The target is a luciferase-like domain-containing protein from Acidimicrobiales, and the sequence here may be a single domain of it. The binder is a nanobody of 122 residues. All structures and effects on binding are computed predictions, and none has been measured.

The target sequence is: MVNWLSVEDTTRVTAIVRGAAAAAGRPEPELVARLFVCPSTERDLVLAQAKRLVAAYVNVPVYRAFHEWIGRTEVLGEHWERWDAGDRAGSLEAMPDEVVDDLLVHGSPDECRAHLDRYVAAGITTPVLSIVPLAGVDVDAAVRDLAPTGNR

The starting nanobody is: QVQLQESGGGLVQAGGSLRLSCAASGNISIILGMGWYRQAPGKEREFVAGIFAEDSKYYADSVKGRFTISRDNAKNTVYLQMNSLKPEDTAVYYCAVLALEGPNLGDMKQYWGQGTQVTVSS

Backbone model:
Amino acid sequence: MVNWLSVEDTTRVTAIVRGAAAAAGRPEPELVARLFVCPSTERDLVLAQAKRLVAAYVNVPVYRAFHEWIGRTEVLGEHWERWDAGDRAGSLEAMPDEVVDDLLVHGSPDECRAHLDRYVAAGITTPVLSIVPLAGVDVDAAVRDLAPTGNR
Amino acid sequence: QVQLQESGGGLVQAGGSLRLSCAASGNISIILGMGWYRQAPGKEREFVAGIFAEDSKYYADSVKGRFTISRDNAKNTVYLQMNSLKPEDTAVYYCAVLALEGPNLGDMKQYWGQGTQVTVSS
Repeated sequence: MVNWLSVEDTTRVTAIVRGAAAAAGRPEPELVARLFVCPSTERDLVLAQAKRLVAAYVNVPVYRAFHEWIGRTEVLGEHWERWDAGDRAGSLEAMPDEVVDDLLVHGSPDECRAHLDRYVAAGITTPVLSIVPLAGVDVDAAVRDLAPTGNR
Repeated sequence: QVQLQESGGGLVQAGGSLRLSCAASGNISIILGMGWYRQAPGKEREFVAGIFAEDSKYYADSVKGRFTISRDNAKNTVYLQMNSLKPEDTAVYYCAVLALEGPNLGDMKQYWGQGTQVTVSS
């Protein structure tokens, strides 16, 4: 299982790891992250489908703990309250669009590349792309369009 | 491997105070956060408070304003000051540490203490 990090989460985690390496006199460490990408401009459809995935993810105990500890308790509070009460439809309604926007790289190919660049600037040395095939996105085409070097 | 040692639980009357502490030791990779959960009888374990990194503090709504979390980074120790205690705060309180165990930033493990009972009588 793999935790789902935003750019801001990544920045905070990489700062901790690099600080520990520097304090120990060690060289800059390799930092690997899996980034979830759905290159589609059909925003309403992407958000509707992605909220189910994000809800399943943030309710896995260790991942819920991460998001609670990194400061999402207020923004996800209503979602978790409804989820814990068994109101699954209401929990999805309470999932903020902004949380999906933070965790899932989506939009036009240019918007996705700009978002991925922010992850690299946050300190990732090895991004691993996972294409999330929402809104009819073709995985093979998306992989080709989003290659970090522009090569195939 | 992370080992957690908790202390400070007990019996107190409503309106009273307790201070929990938890020290982390062992072969620790990278500690991302330290905090507290609680579990009341017949309920699921719930988040109480956590510190991410060195000083980013987060609280559950039910304890905000009454509980204060703090950390001594030199000792890898987290504290929970619990004021204005209510019978609803009665639970086993668990120390927890969130650690990163390798170069993949998504691979996190949560470590748990043995728990300490807090009982608030009316």

Residues are numbered sequentially along each chain, not by an antibody scheme. The site on the target includes a helix bearing R12, V13 and I16, a helical stretch from P61 to E74, and a strand around V32. At the start, the binder's framework, CDR2 and CDR3 meet the second of these, while CDR1 and CDR2 touch the first and CDR3 pairs with the strand.

Can the binder take A to G at position 53 without losing binding? Yes, binding is predicted to improve, and this variant becomes the current lead. In CDR2, A53 packs against target I16, which glycine only grazes. Binder I30 gains contact with target V17, while binder Y37 loses its hydrogen bond to target W69. Removing the methyl group may let the loops settle differently, though the contacts do not clearly explain the gain.

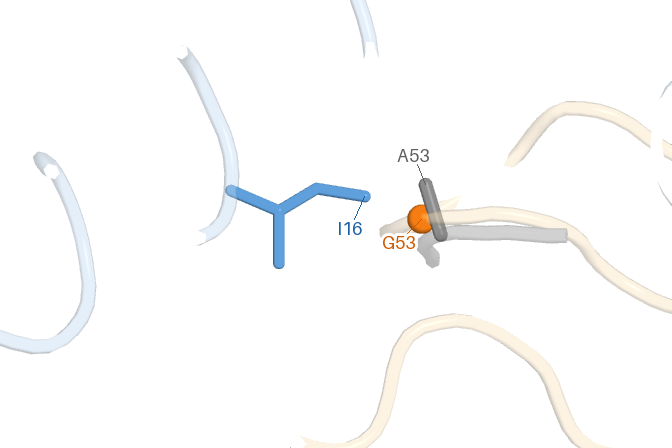
A to G at position 53 is shown near target I16, with the old side chain in gray, the new in orange and target residues in blue. The close-ups each come from a single predicted structure, whose polar contacts are dashed; the text follows the consensus of the predictions, so the two can differ.

How do G to A at position 50, L to F at 98, L to P at 100 and L to Y at 105 together alter recognition? Predicted recognition worsens sharply, and no reliable pose emerges. In the current lead, CDR3 residue L98 rests on target F66 and W69, and L105 touches target L31 and pairs its backbone with V32. Binder G50 and L100 hardly reach the target. Larger rings or a rigid proline could disturb CDR3, but no one mutation can be blamed.

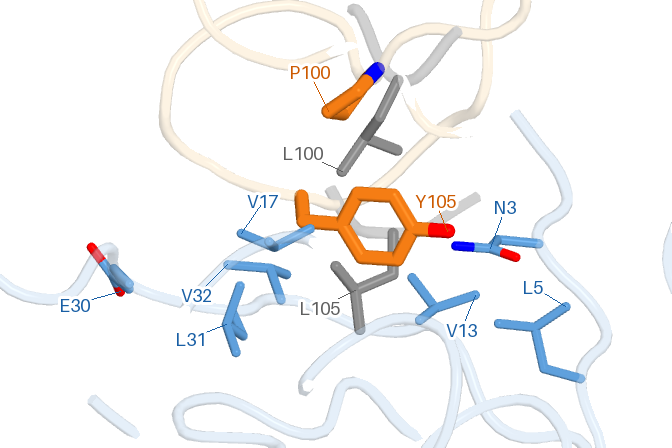
L to Y at position 105 and L to P at 100 are shown with target residues including V13, V17, L31 and V32.

Where does a variant with M to I at position 34, G to N at 35, L to I at 98 and P to K at 103 land relative to the current lead? Far below it in predicted binding, again without a trustworthy pose. Binder M34 and G35, in CDR1, only skim target W69, L98 packs on F66 and W69, and P103 bonds to the backbone of V32. With no new contacts to read, the cause stays open.

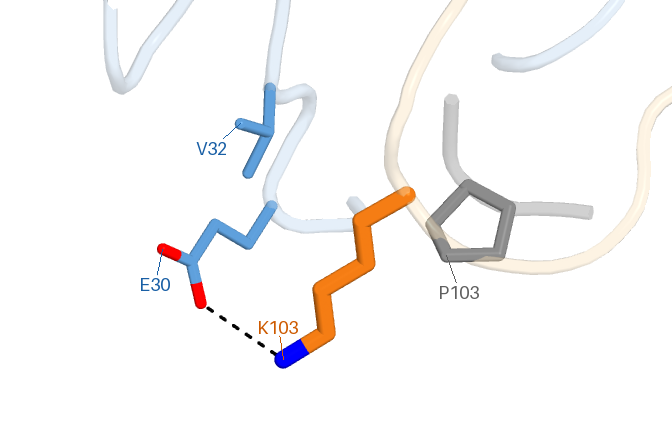
P to K at position 103 is shown beside target E30 and V32.

Is binding impaired by L to G at position 98 alone? Yes, it is predicted to be severely impaired. Leucine lies against the rings of target F66 and W69, whereas glycine only brushes W69. Binder L32 picks up target F66, but binder P103 and L105 both lose their backbone bonds to target V32. A hydrophobic side chain here probably both covers the rings and holds CDR3 in position.

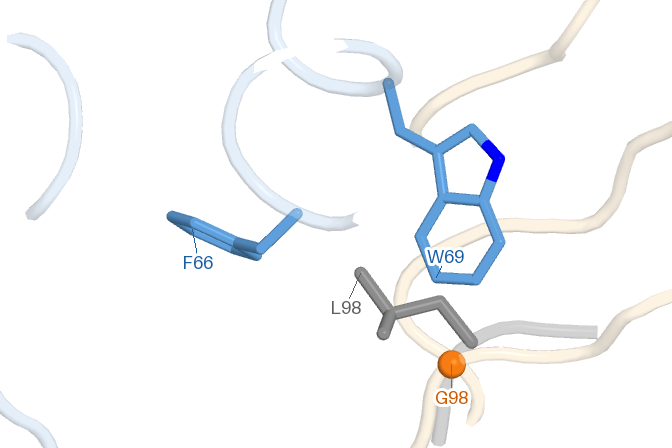
L to G at position 98 is shown with target F66 and W69.

Could we order Y to N at position 58 without worrying about binding? Yes, the prediction improves, and the mutation joins the current lead. This CDR2 tyrosine packs on target W69, I70 and G71 and hydrogen-bonds to R12 and the backbone of I70. Asparagine instead bonds to the backbone of W69. Binder Y37 regains its bond to W69, and binder F47 and L98 reach target T73 and A65, although binder F52 leaves W69. The smaller polar group may let the binder sit better against this helix.

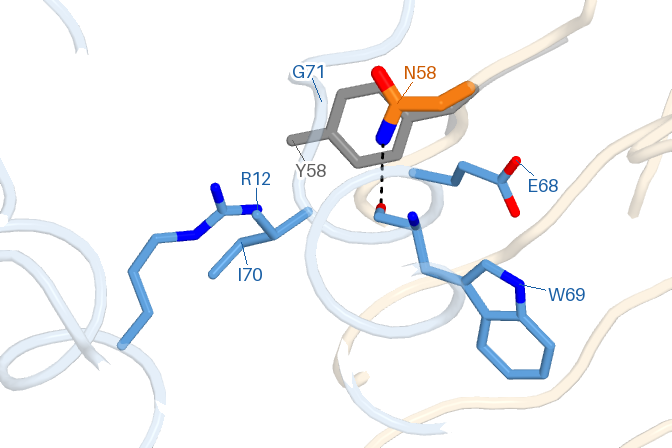
Y to N at position 58 is shown among target R12, E68, W69, I70 and G71.

What does G to L at position 106 do to recognition? It is expected to become much worse. This CDR3 glycine pairs its backbone with target N3. Leucine pairs with M1 instead and packs on M1 and V32, while binder L105 loses target V13 and L31, and binder P103 stops packing on V32. The bulky side chain seems to push the loop out of place.

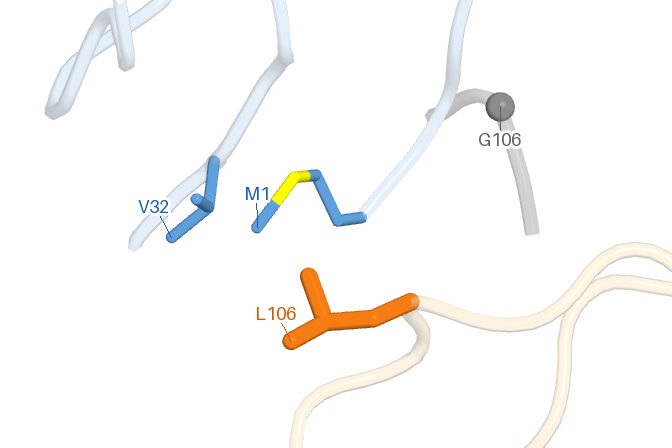
G to L at position 106 is shown with target M1 and V32, the old binder laid onto the new pose.

How does a variant with F to A at position 52, A to S at 96, L to E at 98 and G to N at 106 compare with the current lead? Its computed binding falls far below, and it docks differently. Binder F52, A96 and L98 had together covered target F66, W69 and I70. Now A52 lies by target A48, Q49 and R52, and E98 bonds to Q49 and G136. S96 finds no stable partner, and N106 gives up the glycine's bond to N3. Stripping away so much hydrophobic surface plausibly removes the reason to occupy the original site.

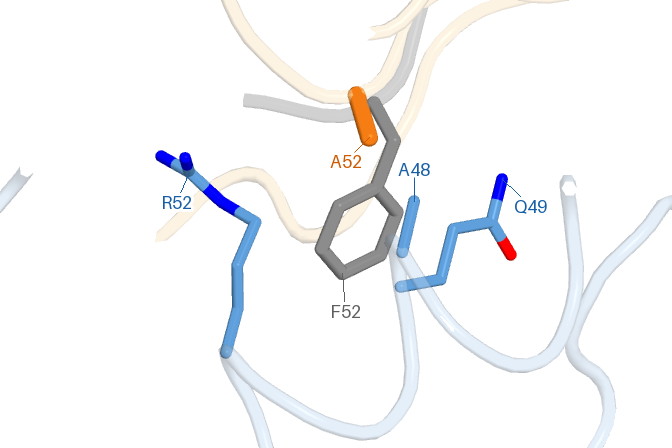
F to A at position 52 is shown with target A48, Q49 and R52, the old binder laid onto the new pose.

Does binding suffer from G to T at position 33, N to H at 58, Y to W at 59 and D to G at 107? Yes, the predicted loss is large, and no dependable pose is found. Of these binder residues, only N58 has a firm contact, its bond to the backbone of target W69. Losing that bond or reshaping the loops could matter, but this trial cannot separate them.

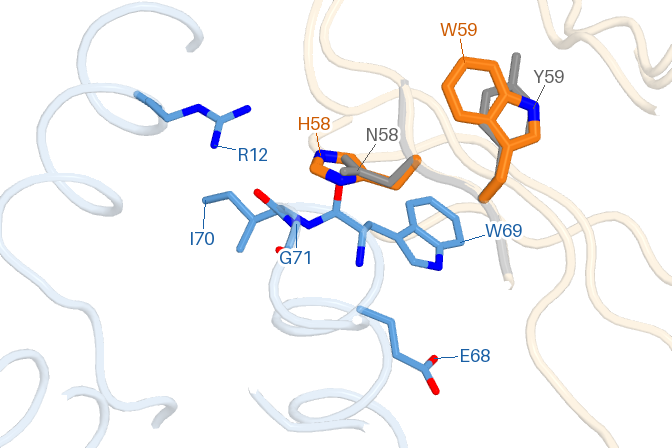
N to H at position 58 and Y to W at 59 are shown near target R12, W69 and I70, the variant laid onto the earlier design's pose.

Is L to K at position 105 safe to order? No, binding is predicted to drop steeply. Leucine packs on target V13 and L31 and pairs with the backbone of V32, while lysine merely grazes V2. Binder P103 and G106 also lose their backbone bonds, to target V32 and N3. A charge probably suits this nonpolar spot so poorly that the whole stretch of CDR3 pulls away.

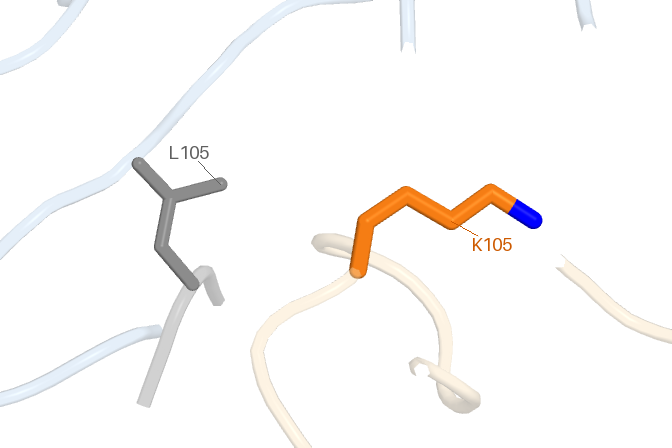
L to K at position 105 is shown with the old binder laid onto the new pose and no target residue close enough to draw.

How is recognition altered by F to L at position 52, L to E at 105, G to A at 106 and K to R at 109? It worsens greatly in the prediction. Binder F52 spans target R12, I16, F66 and I70, but leucine keeps only I70. E105 and P103 no longer pair with target V32, and A106 shifts from N3 to M1. Binder position 109 skims target V62 either way. The charge at 105 echoes the lysine trial, though it is not isolated here.

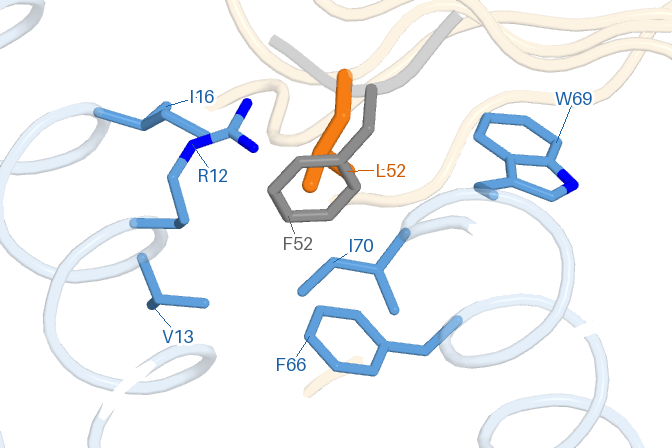
F to L at position 52 is shown with target residues including R12, I16, F66 and I70.

Where do F to I at position 52, L to I at 98, P to T at 103 and Q to L at 110 place the design? Above the current lead in predicted binding, so all four are carried forward. Binder I52 gives up target R12 and I16 and packs on F66, W69 and I70. I98 adds target V62 to the leucine's contacts, and L110 covers P61, V62 and A65, where glutamine met only V62. T103 keeps the backbone bond to target V32, while binder G106 switches from N3 to Y63 and L105 leaves V13 and L31. Broader nonpolar packing along the helix may explain the gain, but the credit belongs to the set. Isoleucine at 98 also appeared in an earlier variant that fared badly, so its companions matter.

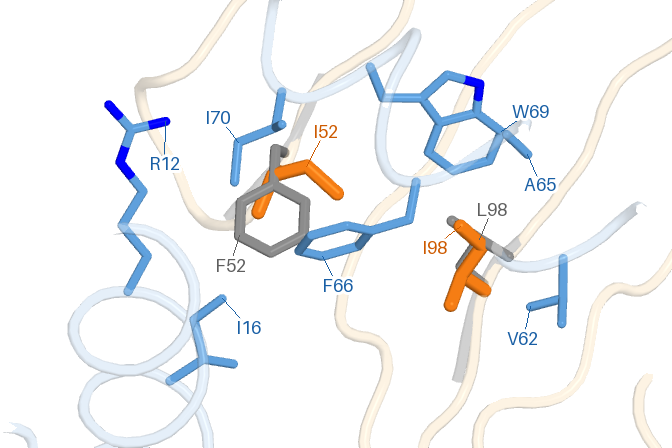
F to I at position 52 and L to I at 98 are shown with target residues including V62, A65, F66, W69 and I70.

Is binding weakened by L to W at position 32, I to M at 52, N to Y at 58 and N to V at 104? Yes, the modelled decline is large. Binder W32 extends beyond target V13 and I16 to F66 and I70, while M52 loses F66. Y58 reaches target R12 but lacks asparagine's bonds to the helix backbone, and V104 packs on target V32 as before. Binder T103 and G106 lose their bonds to V32 and Y63. The larger side chains may crowd the interface, despite making new contacts.

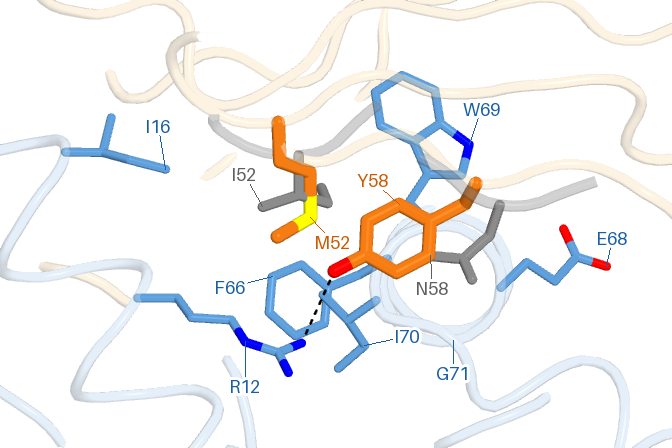
N to Y at position 58 and I to M at 52 are shown with target residues including R12, F66, W69 and I70.

Can we make A to D at position 96 without a cost in binding? No, binding is expected to drop. Both residues, at the base of CDR3, pack against target W69. Binder L105 gains contacts with target N3, L5 and V13, while binder L110 loses A65. The likely penalty is burying a carboxylate, which prefers water, against the tryptophan ring.

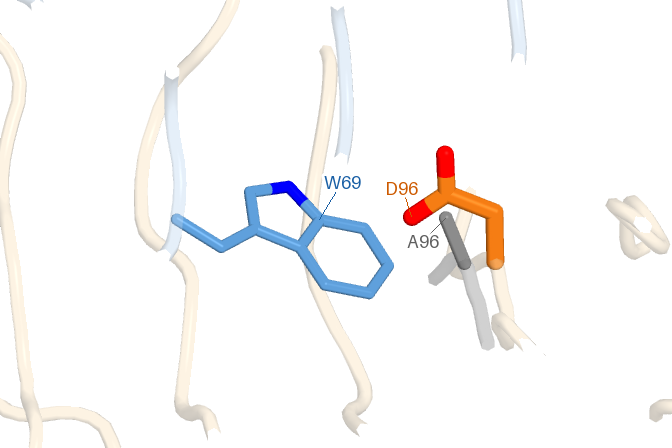
A to D at position 96 is shown beside target W69.

How does G to S at position 106 change recognition? Predicted recognition is essentially unchanged, and the current lead keeps glycine. Its backbone bond to target Y63 gives way to serine packing on N3. A small side chain seems tolerable where leucine was not, although leucine was tried in an earlier design.

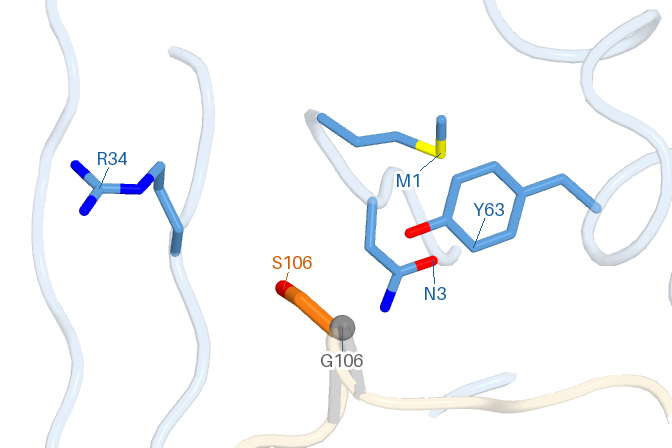
G to S at position 106 is shown with target M1, N3, R34 and Y63.

Where does G to A at position 35 land against the current lead? On par in the prediction, and it is not adopted. Alanine packs on target W69, which glycine only skims, but binder F47 loses target T73. There appears to be room for a methyl group, with no net benefit.

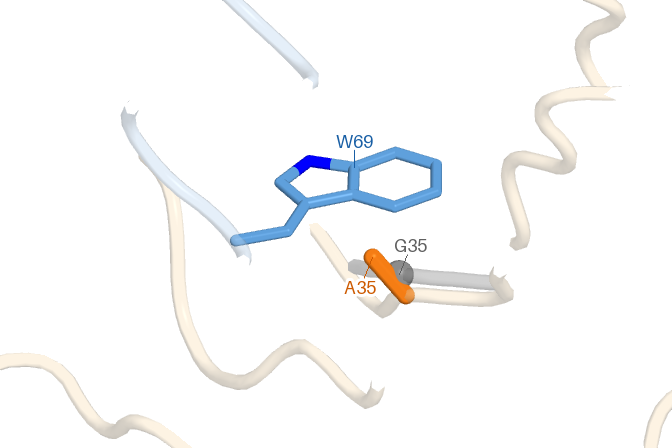
G to A at position 35 is shown next to target W69.

Is binding impaired by T to G at position 103? No, it is predicted to be preserved, and threonine stays. Glycine makes the same backbone bond to target V32, and binder L105 regains target V13. A bond between main chains needs no particular side chain, which probably explains the tolerance.

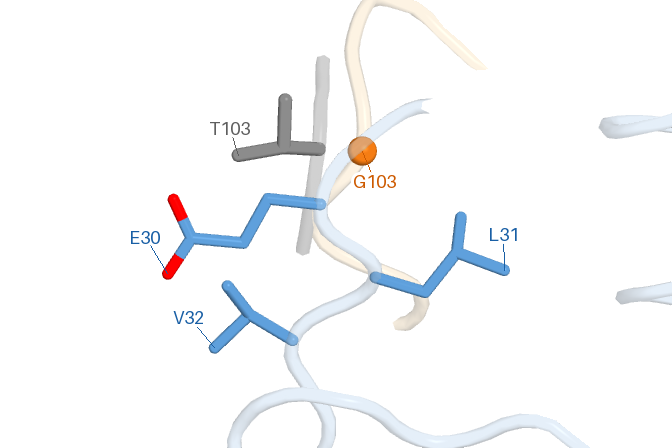
T to G at position 103 is shown with target E30, L31 and V32.

Could we order M to L at position 108 without losing binding? Yes, computed binding holds steady, though the mutation is not kept. This CDR3 methionine packs on target L5, Y63 and F66, while leucine packs on V62 and Y63. Either nonpolar side chain seems to serve.

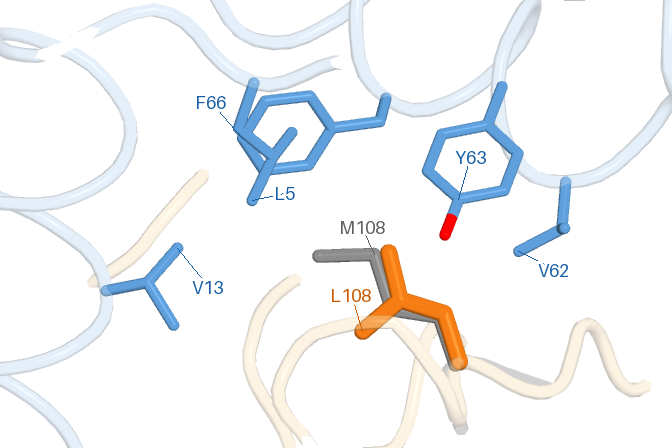
M to L at position 108 is shown with target residues including L5, V62, Y63 and F66.

The best design overall carries F to I at position 52, A to G at 53, Y to N at 58, L to I at 98, P to T at 103 and Q to L at 110. Its predicted binding is far better than that of the starting nanobody, and its interface is modelled with confidence.

Its sequence is: QVQLQESGGGLVQAGGSLRLSCAASGNISIILGMGWYRQAPGKEREFVAGIIGEDSKNYADSVKGRFTISRDNAKNTVYLQMNSLKPEDTAVYYCAVIALEGTNLGDMKLYWGQGTQVTVSS

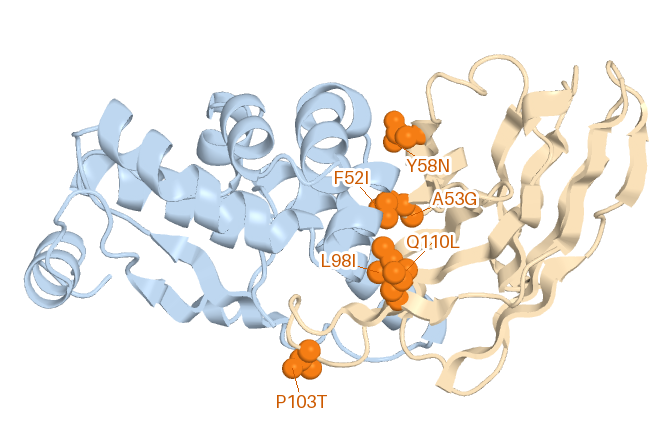
The final complex is shown with the target in pale blue, the binder in pale orange and the side chains that differ from the start as orange spheres.

For this target, the predictions favor a close hydrophobic cover over F66, W69 and their neighbors. Binder I52, I98, M108 and L110 supply aliphatic side chains, framework Y37 and F47 flank target W69, and a small uncharged residue suits binder position 96. In CDR2, glycine is favored over alanine at 53, and asparagine, which bonds to the helix backbone, over tyrosine at 58. Binder I30 and L32 add nonpolar contact with target V13, I16 and V17.

The predictions also favor keeping CDR3 paired with the backbone of target V32 through binder positions 103 and 105. Position 103 accepts threonine or glycine, 105 does best as leucine among the residues tried, and 106 should stay small. The changes to avoid are a charge at 96 or 105, removal of the side chain at 98, and bulk at 106.